The target is translation initiation factor 1A from the TACK group of archaea: MSKNEEKSNKELVLPTEGQVVGIITQLLGFNRVKVKCADGKTRVCRIPGKMIKKVWLKEGDVVLVAPWEFQYDEKGDIIWRYEKNEIKELKERGLLGVLA

The starting binder is a nanobody, numbered sequentially like the target: QVQLQESGGGLVQAGGSLRLSCAVSGIAAGTYTAYWYRQAPGKQRELVAIILKSGKTYYADSAKGRFTISRDNTKNTVYLQMDNLKPEDTAVYYCNAEKGLSSYWGQGTQVTVSS

In silico complex, binder last:
Amino acid sequence: MSKNEEKSNKELVLPTEGQVVGIITQLLGFNRVKVKCADGKTRVCRIPGKMIKKVWLKEGDVVLVAPWEFQYDEKGDIIWRYEKNEIKELKERGLLGVLA
Amino acid sequence: QVQLQESGGGLVQAGGSLRLSCAVSGIAAGTYTAYWYRQAPGKQRELVAIILKSGKTYYADSAKGRFTISRDNTKNTVYLQMDNLKPEDTAVYYCNAEKGLSSYWGQGTQVTVSS
Repeated sequence: MSKNEEKSNKELVLPTEGQVVGIITQLLGFNRVKVKCADGKTRVCRIPGKMIKKVWLKEGDVVLVAPWEFQYDEKGDIIWRYEKNEIKELKERGLLGVLA
Repeated sequence: QVQLQESGGGLVQAGGSLRLSCAVSGIAAGTYTAYWYRQAPGKQRELVAIILKSGKTYYADSAKGRFTISRDNTKNTVYLQMDNLKPEDTAVYYCNAEKGLSSYWGQGTQVTVSS
């Protein structure tokens, strides 16, 4: 699912204001995952209920994280899971940072 | 108690190779995600490579194509093979293991690449 998908289903979902790409490094149970993010931060992220029913997240998945405003460096929500072709484009655009 | 001990650092000429080792004790092989970080003088520590429990790996742009992270679960040891070294790779290299919410660090090993 992407914000502002009015243009094209093929369009890559990109980080916007404060969002960051990351890799799931651990499943923590209770709908939480640990994510190593492109900004160098490690965040414990919540998997929203609507996403749990649509998407199966696992270690190694590349995700879009919306950090929480009050624990910005430590917490966030998962808002998108990237497919393999999208990950390749993220790499080409330099958006994976240390995650390449 | 958990201990991580890095070794294999040293002085090497540009273009050379080094293999770093991180001996892990106190947590079982195959139960943690491992990382290599580095910190050059005057810079913030930066991630170099990740190896997940599954064996899947990720690399920083600066390391891609030159460095290889791996592990040997029978020895509970994580490695960083560094090839085609450059002076900008000069740094203290740290091993990090994470299991659940816990994070464990080694003391670091110095790598110096001369031109």

All structures and binding effects here come from computational predictions of the complex, not from measurements.

Suppose someone swaps in lysine for the binder's Tyr35, which grazes target Thr25, and aspartate for Glu98, which salt-bridges target Lys34. Is that an upgrade? No, it is a large predicted downgrade, with no reliable binding pose. The shorter acid may miss Lys34, and the new lysine may repel target Lys36.

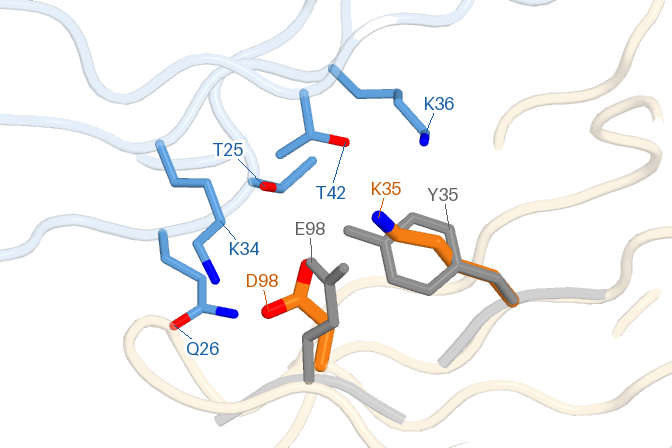
Lys35 and Asp98 overlaid near target Thr25, Lys34 and Lys36, with old side chains gray, new ones orange and target residues blue. Each close-up shows one of several predicted models, with close polar atoms joined by dashes; the text follows the consensus of the predictions, so the two can differ.

Judge the design with tryptophan in place of Leu52, which rests against target Thr25 and Glu59, and isoleucine in place of Gly100, whose backbone hydrogen-bonds to target Gln26 and Lys34. Does binding drop? Yes, predicted binding drops sharply, and the pose becomes uncertain. Either bulky replacement could crowd the interface.

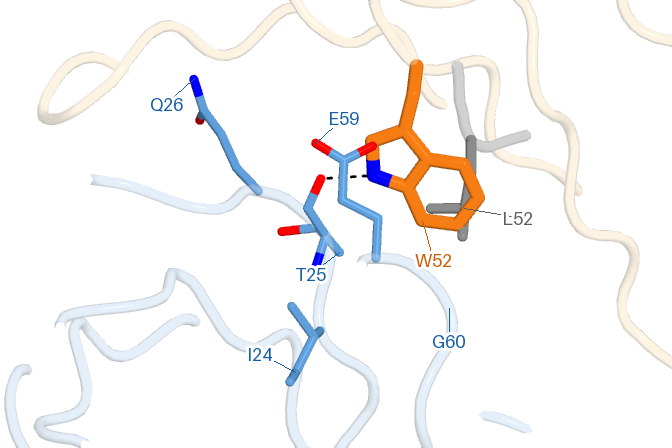
Trp52 beside target Thr25 and Glu59.

Is it worth adopting glutamine in place of Glu98, the partner of target Lys34, and asparagine in place of Ser102, which brushes that lysine? No, predicted binding declines steeply, with no convincing complex. Glutamine is about glutamate's size but neutral, so the lost charge is a plausible cause.

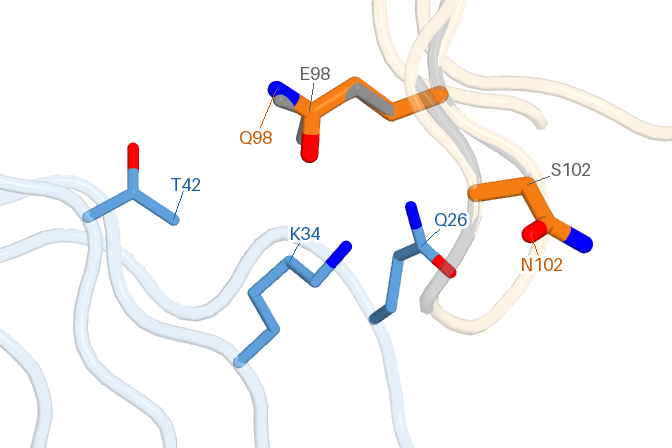
Gln98 and Asn102 overlaid near target Lys34.

Suppose threonine replaces Leu52, histidine replaces Lys99 and arginine replaces Gly100. The leucine contacts target Thr25 and Glu59, the lysine skims target Gln26, and the glycine bonds to target Gln26 and Lys34. Is this an upgrade? No, it is a major predicted downgrade, without a settled pose. Threonine offers less nonpolar surface, and arginine may repel Lys34.

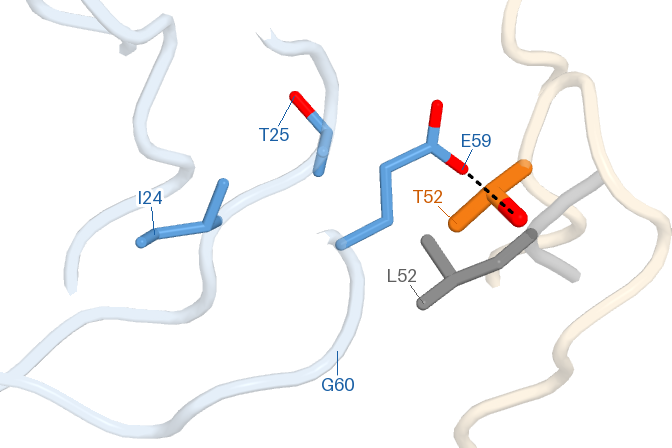
Thr52 near target Thr25 and Glu59.

Does binding drop with tyrosine in place of Leu52, against target Thr25 and Glu59, and threonine in place of Leu101, against target Leu28? Yes, it falls heavily in the prediction, which finds no dependable arrangement. The ring may fit poorly, while threonine would cover Leu28 less well.

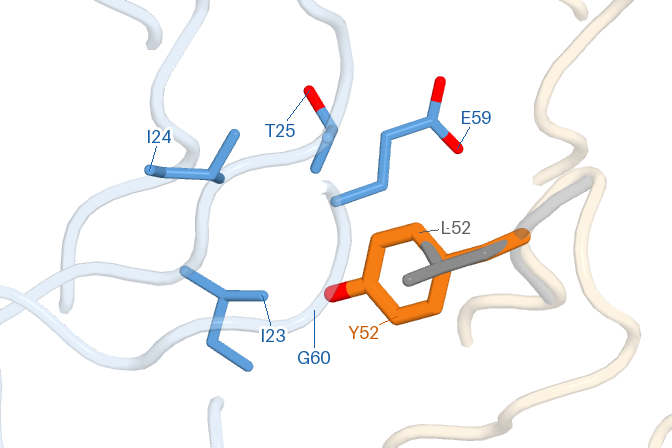
Tyr52 overlaid near target Thr25 and Glu59.

Consider leucine in place of Thr33, glutamate in place of Tyr35 and arginine in place of Glu98. The threonine hydrogen-bonds to target Thr25's backbone, the tyrosine grazes that residue, and Glu98 pairs with target Lys34. Are these worth keeping? No, predicted binding is far poorer and the pose unresolved. Leucine lacks the hydroxyl, and arginine probably turns attraction into repulsion.

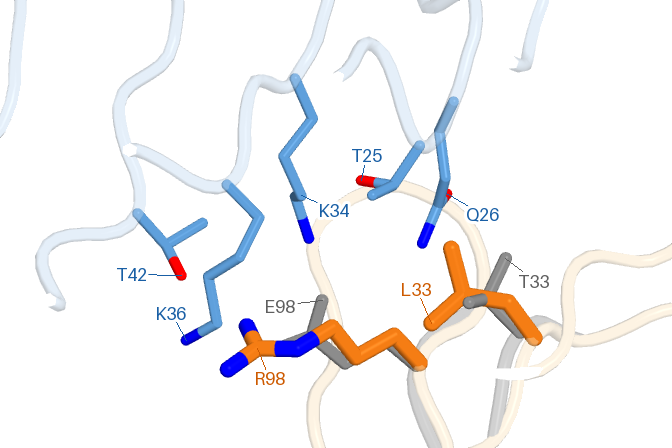
Leu33 and Arg98 overlaid near target Thr25 and Lys34.

Suppose serine replaces Tyr35, at the edge of target Thr25, and glutamine replaces Lys56, at the edge of target Gly60. Is that an upgrade? Yes, a large predicted one, and this becomes the parent sequence. Ser35 only brushes target Lys36, and Gln56 still skims Gly60. Elsewhere, binder Thr33 settles against Thr25, Asn96 hydrogen-bonds to Lys36, and Glu98 nestles against target Lys34, although Lys64 and Glu98 each lose a hydrogen bond. Removing the ring may let these neighbors approach, but the two substitutions are not tested separately.

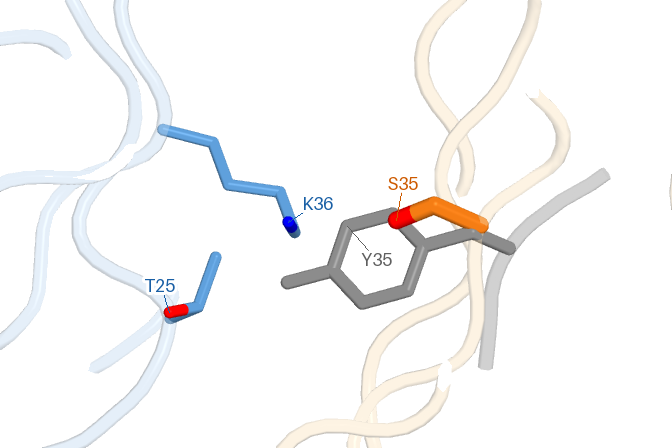
Ser35 beside target Thr25 and Lys36.

Judge glutamine in place of Ile50, which lies against target Lys36, with phenylalanine in place of Leu52, against target Thr25. Does binding drop? Yes, predicted binding drops far below the parent's, with no trustworthy pose. A polar amide may suit the lysine's hydrocarbon stem poorly, and phenylalanine may be too broad.

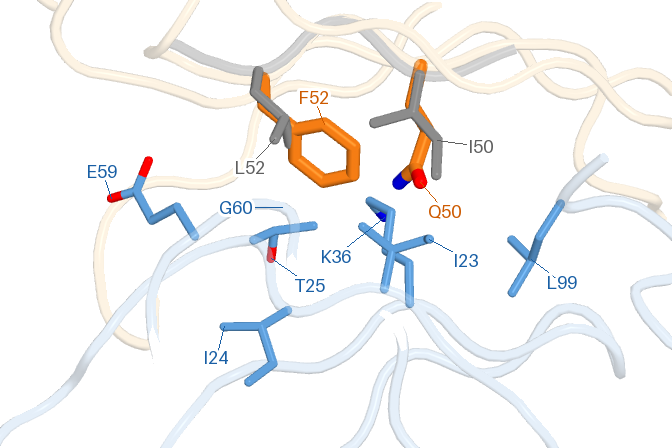
Gln50 and Phe52 overlaid near target Thr25 and Lys36.

Are tyrosine for Ser35, phenylalanine for Leu52 and aspartate for Glu98 worth adopting? The serine brushes target Lys36, the leucine meets target Thr25, and the glutamate now salt-bridges both target Lys34 and Lys36. No, predicted binding declines greatly, and the placement is unreliable. Added bulk and a shorter acid could both contribute.

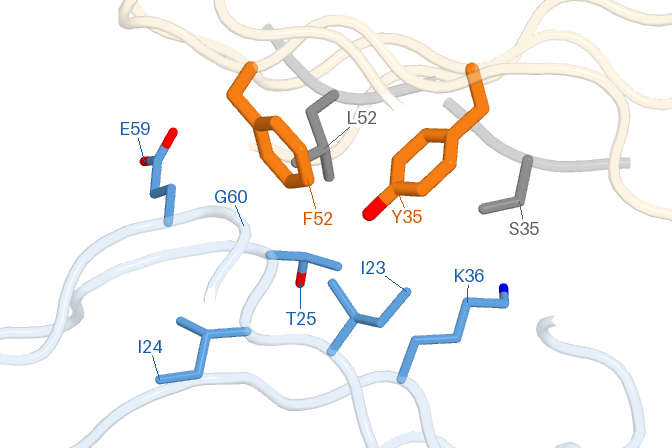
Tyr35 and Phe52 near target Thr25 and Lys36.

Suppose leucine replaces Ile50, phenylalanine replaces Leu52 and arginine replaces Glu98, changing contacts with target Lys36, Thr25 and Lys34. Is that an upgrade? No, it is a severe predicted downgrade, with no clear pose. A positive charge beside two target lysines is a likely culprit, though the other substitutions may matter.

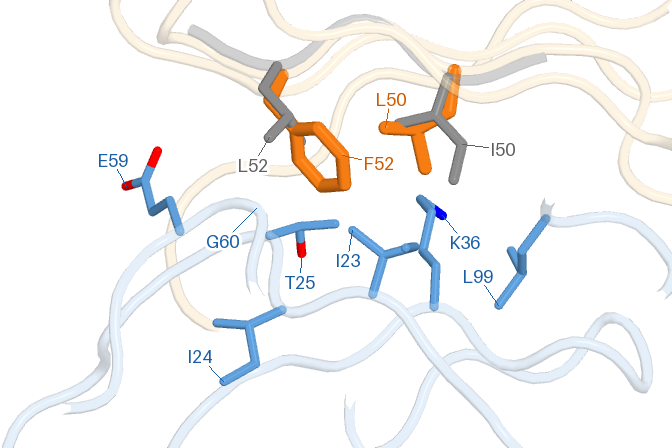
Leu50 and Phe52 overlaid near target Thr25 and Lys36.

Judge serine in place of Thr31, tyrosine in place of Ser35 and asparagine in place of Ser102. Thr31 has no lasting contact, Ser35 grazes target Lys36, and Ser102's backbone hydrogen-bonds to target Lys34. Does binding drop? Yes, markedly, according to the prediction. Ser31 stays clear, Tyr35 skims target Thr25, and Asn102 loses the backbone bond. The contacts that binder Thr33, Asn96 and Glu98 gained alongside Ser35 disappear, suggesting that the ring obstructs them.

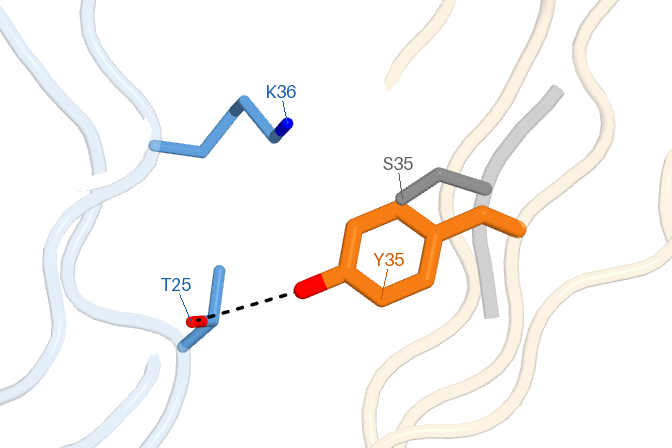
Tyr35 beside target Thr25 and Lys36.

Are serine for Thr33, valine for Tyr58 and serine for Gly100 worth keeping? Thr33 grips target Thr25, Tyr58 lies against target Ile23 and hydrogen-bonds to target Gly60's backbone, and Gly100 bonds to target Gln26 and Lys34. No, predicted binding declines. Ser100 retains its backbone bonds, Val58 contacts target Ile23 and Leu99, and binder Asp61 reaches target Ala100. However, positions 33 and 58 both lose their hydrogen bonds, which probably outweighs the gains.

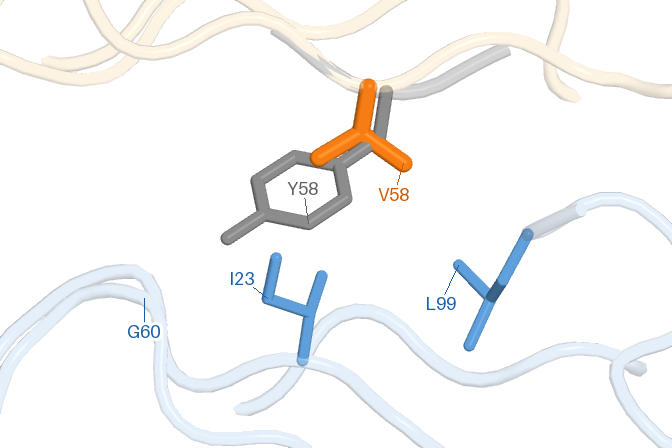
Val58 near target Ile23, Gly60 and Leu99.

Suppose arginine replaces Leu52, against target Thr25, tyrosine replaces Lys53, salt-bridged to target Glu59, and histidine replaces Tyr59, which skims the target's C-terminal tail. Is that an upgrade? No, it is a large predicted downgrade, lacking a credible pose. Tyrosine cannot form the salt bridge, and arginine apparently fails to compensate.

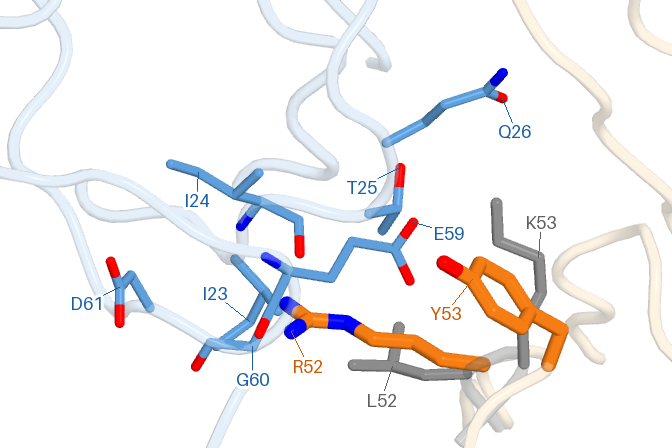
Arg52 and Tyr53 overlaid near target Thr25 and Glu59.

Judge alanine in place of Ser35, with phenylalanine in place of both Tyr59 and Leu101. The old residues lightly touch, respectively, target Lys36, the target's tail, and a patch including target Leu28 and Val44. Does binding drop? No, predicted binding climbs, making this the parent sequence. Ala35 sits against Lys36, Phe59 forms a backbone-to-backbone hydrogen bond with target Leu99, and Phe101 covers Leu28 and Val44. Binder Tyr37 also reaches target Gly40 and Thr42, and Ile50 meets target Ile23, while Ala60 leaves target Val98. Closer nonpolar packing probably helps, though no substitution can take sole credit.

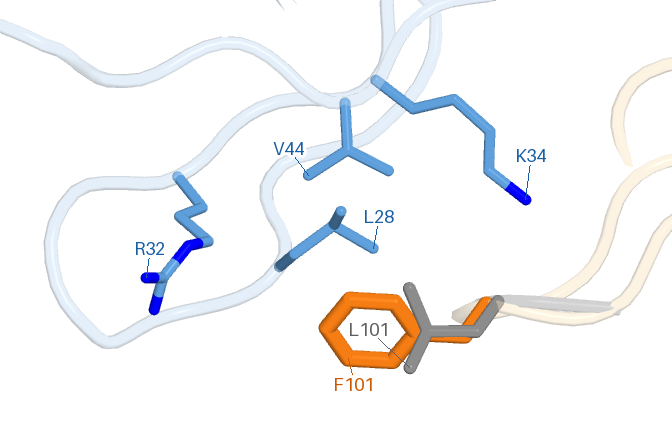
Phe101 near target Leu28, Arg32, Lys34 and Val44.

Are methionine in place of Tyr58 and leucine in place of Phe59 worth adopting? The tyrosine contacts target Ile23, Gly60, Leu99 and Ala100, and the phenylalanine bonds to Leu99's backbone. No, predicted binding declines sharply. Met58 keeps only Ile23 and Leu99, losing the hydrogen bond to Gly60. Leu59's backbone bond moves to target Val98, and binder Tyr37 and Ile50 lose contacts. The rings may help hold this edge aligned.

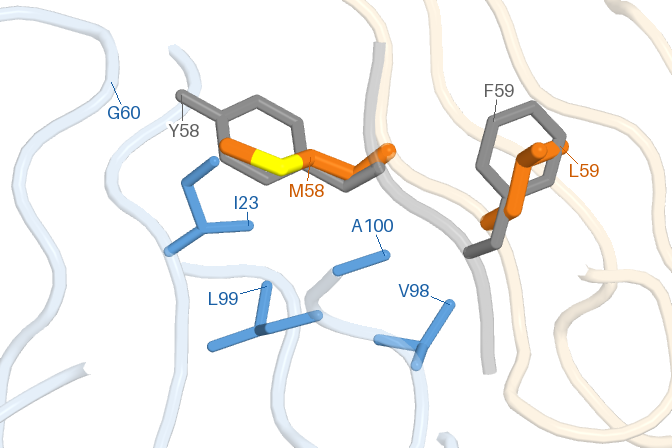
Met58 and Leu59 near target Ile23, Gly60, Val98 and Leu99.

Suppose serine replaces Thr33, leucine replaces Phe59 and alanine replaces Glu98, which respectively engage target Thr25, Leu99 and the Lys34–Lys36 pair. Is that an upgrade? No, it is a steep predicted downgrade, with the pose in doubt. Alanine forfeits the salt bridges, probably a substantial part of the cost.

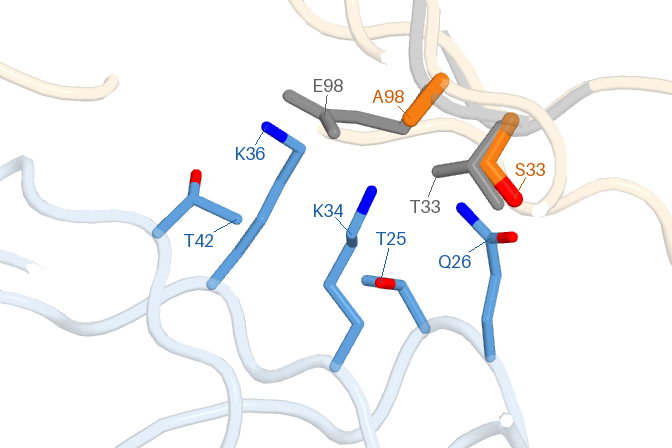
Ser33 and Ala98 overlaid near target Thr25, Lys34 and Lys36.

Does binding drop with valine in place of Ile50, which spans target Ile23 and Lys36, and asparagine in place of Lys53, paired with target Glu59? Yes, the prediction is weaker. Val50 keeps Lys36 but misses Ile23, and Asn53 makes no lasting contact. Both side chains appear too short, and asparagine also lacks the charge.

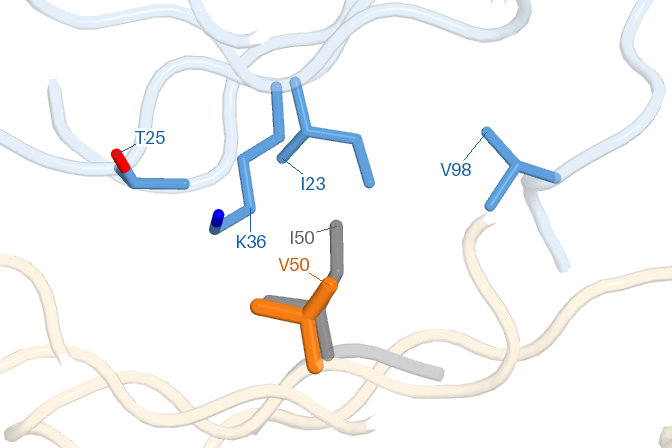
Val50 near target Ile23 and Lys36.

Are lysine for Thr33, aspartate for Gly100 and tryptophan for Phe101 worth keeping? The threonine holds target Thr25, the glycine bonds to target Gln26 and Lys34, and the phenylalanine covers target Leu28 and Val44. No, predicted binding declines greatly, with no secure pose. All three replacements are larger, so crowding is plausible.

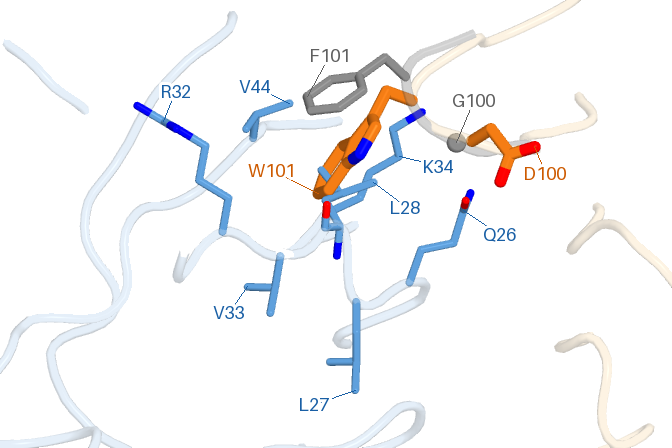
Asp100 and Trp101 overlaid near target Gln26, Leu28, Lys34 and Val44.

Suppose glutamate replaces Phe59, serine replaces Gly100 and tyrosine replaces Ser102. The old backbones bond, respectively, to target Leu99, to target Gln26 and Lys34, and to Lys34 again. Is that an upgrade? No, it is a large predicted downgrade. Ser100 and Tyr102 keep their bonds, while Glu59's shifts to target Ala100 and binder Ala60 engages target Val98. The tail sits differently, but these contacts do not explain so large a loss.

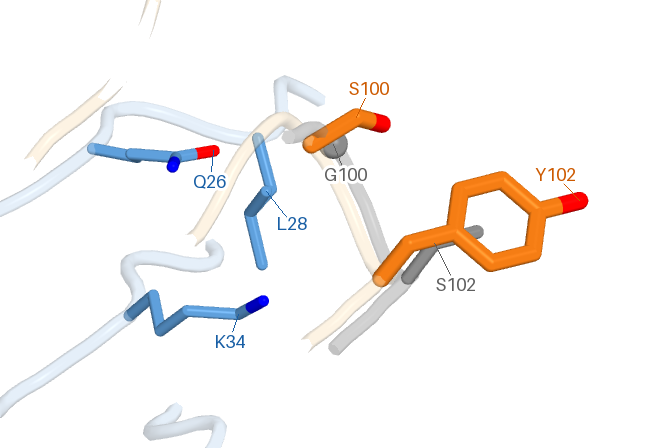
Ser100 and Tyr102 near target Gln26, Leu28 and Lys34.

The best design, with a confidently predicted interface, carries Ala35, Gln56, Phe59 and Phe101 and is predicted to bind far better than the start: QVQLQESGGGLVQAGGSLRLSCAVSGIAAGTYTAAWYRQAPGKQRELVAIILKSGQTYFADSAKGRFTISRDNTKNTVYLQMDNLKPEDTAVYYCNAEKGFSSYWGQGTQVTVSS

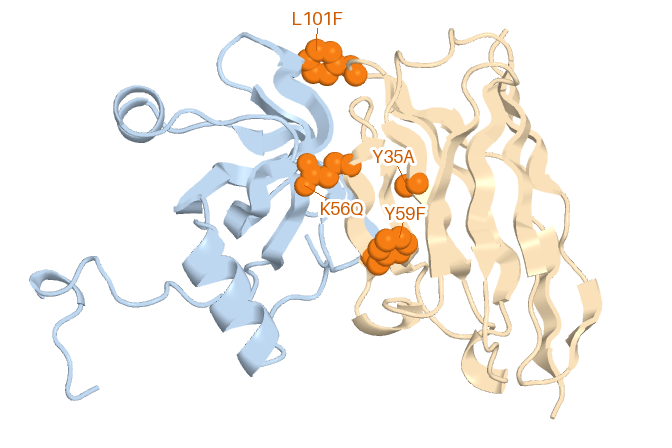
The final complex, with the target pale blue, the binder pale orange and substituted side chains as orange spheres.

The predictions favor a binder that meets target Lys34 and Lys36 with glutamate at 98, hydrogen bonds from Tyr37 and Asn96, and a small residue at 35. Around target Thr25 and Glu59, they favor threonine at 33, leucine at 52 and lysine at 53. Binder Ile50 and Tyr58 cover target Ile23, with the tyrosine also bonding to target Gly60, while Phe59 lies along the target's tail. Glycine at 100 and serine at 102 supply backbone bonds, and phenylalanine at 101 suits target Leu28 and Val44.

They disfavor shortening, neutralizing or reversing the acid at 98, putting a ring at 35, replacing Leu52 or Gly100, and removing the rings at 58 and 59. Because every design changes several residues together, each single-position preference remains an inference.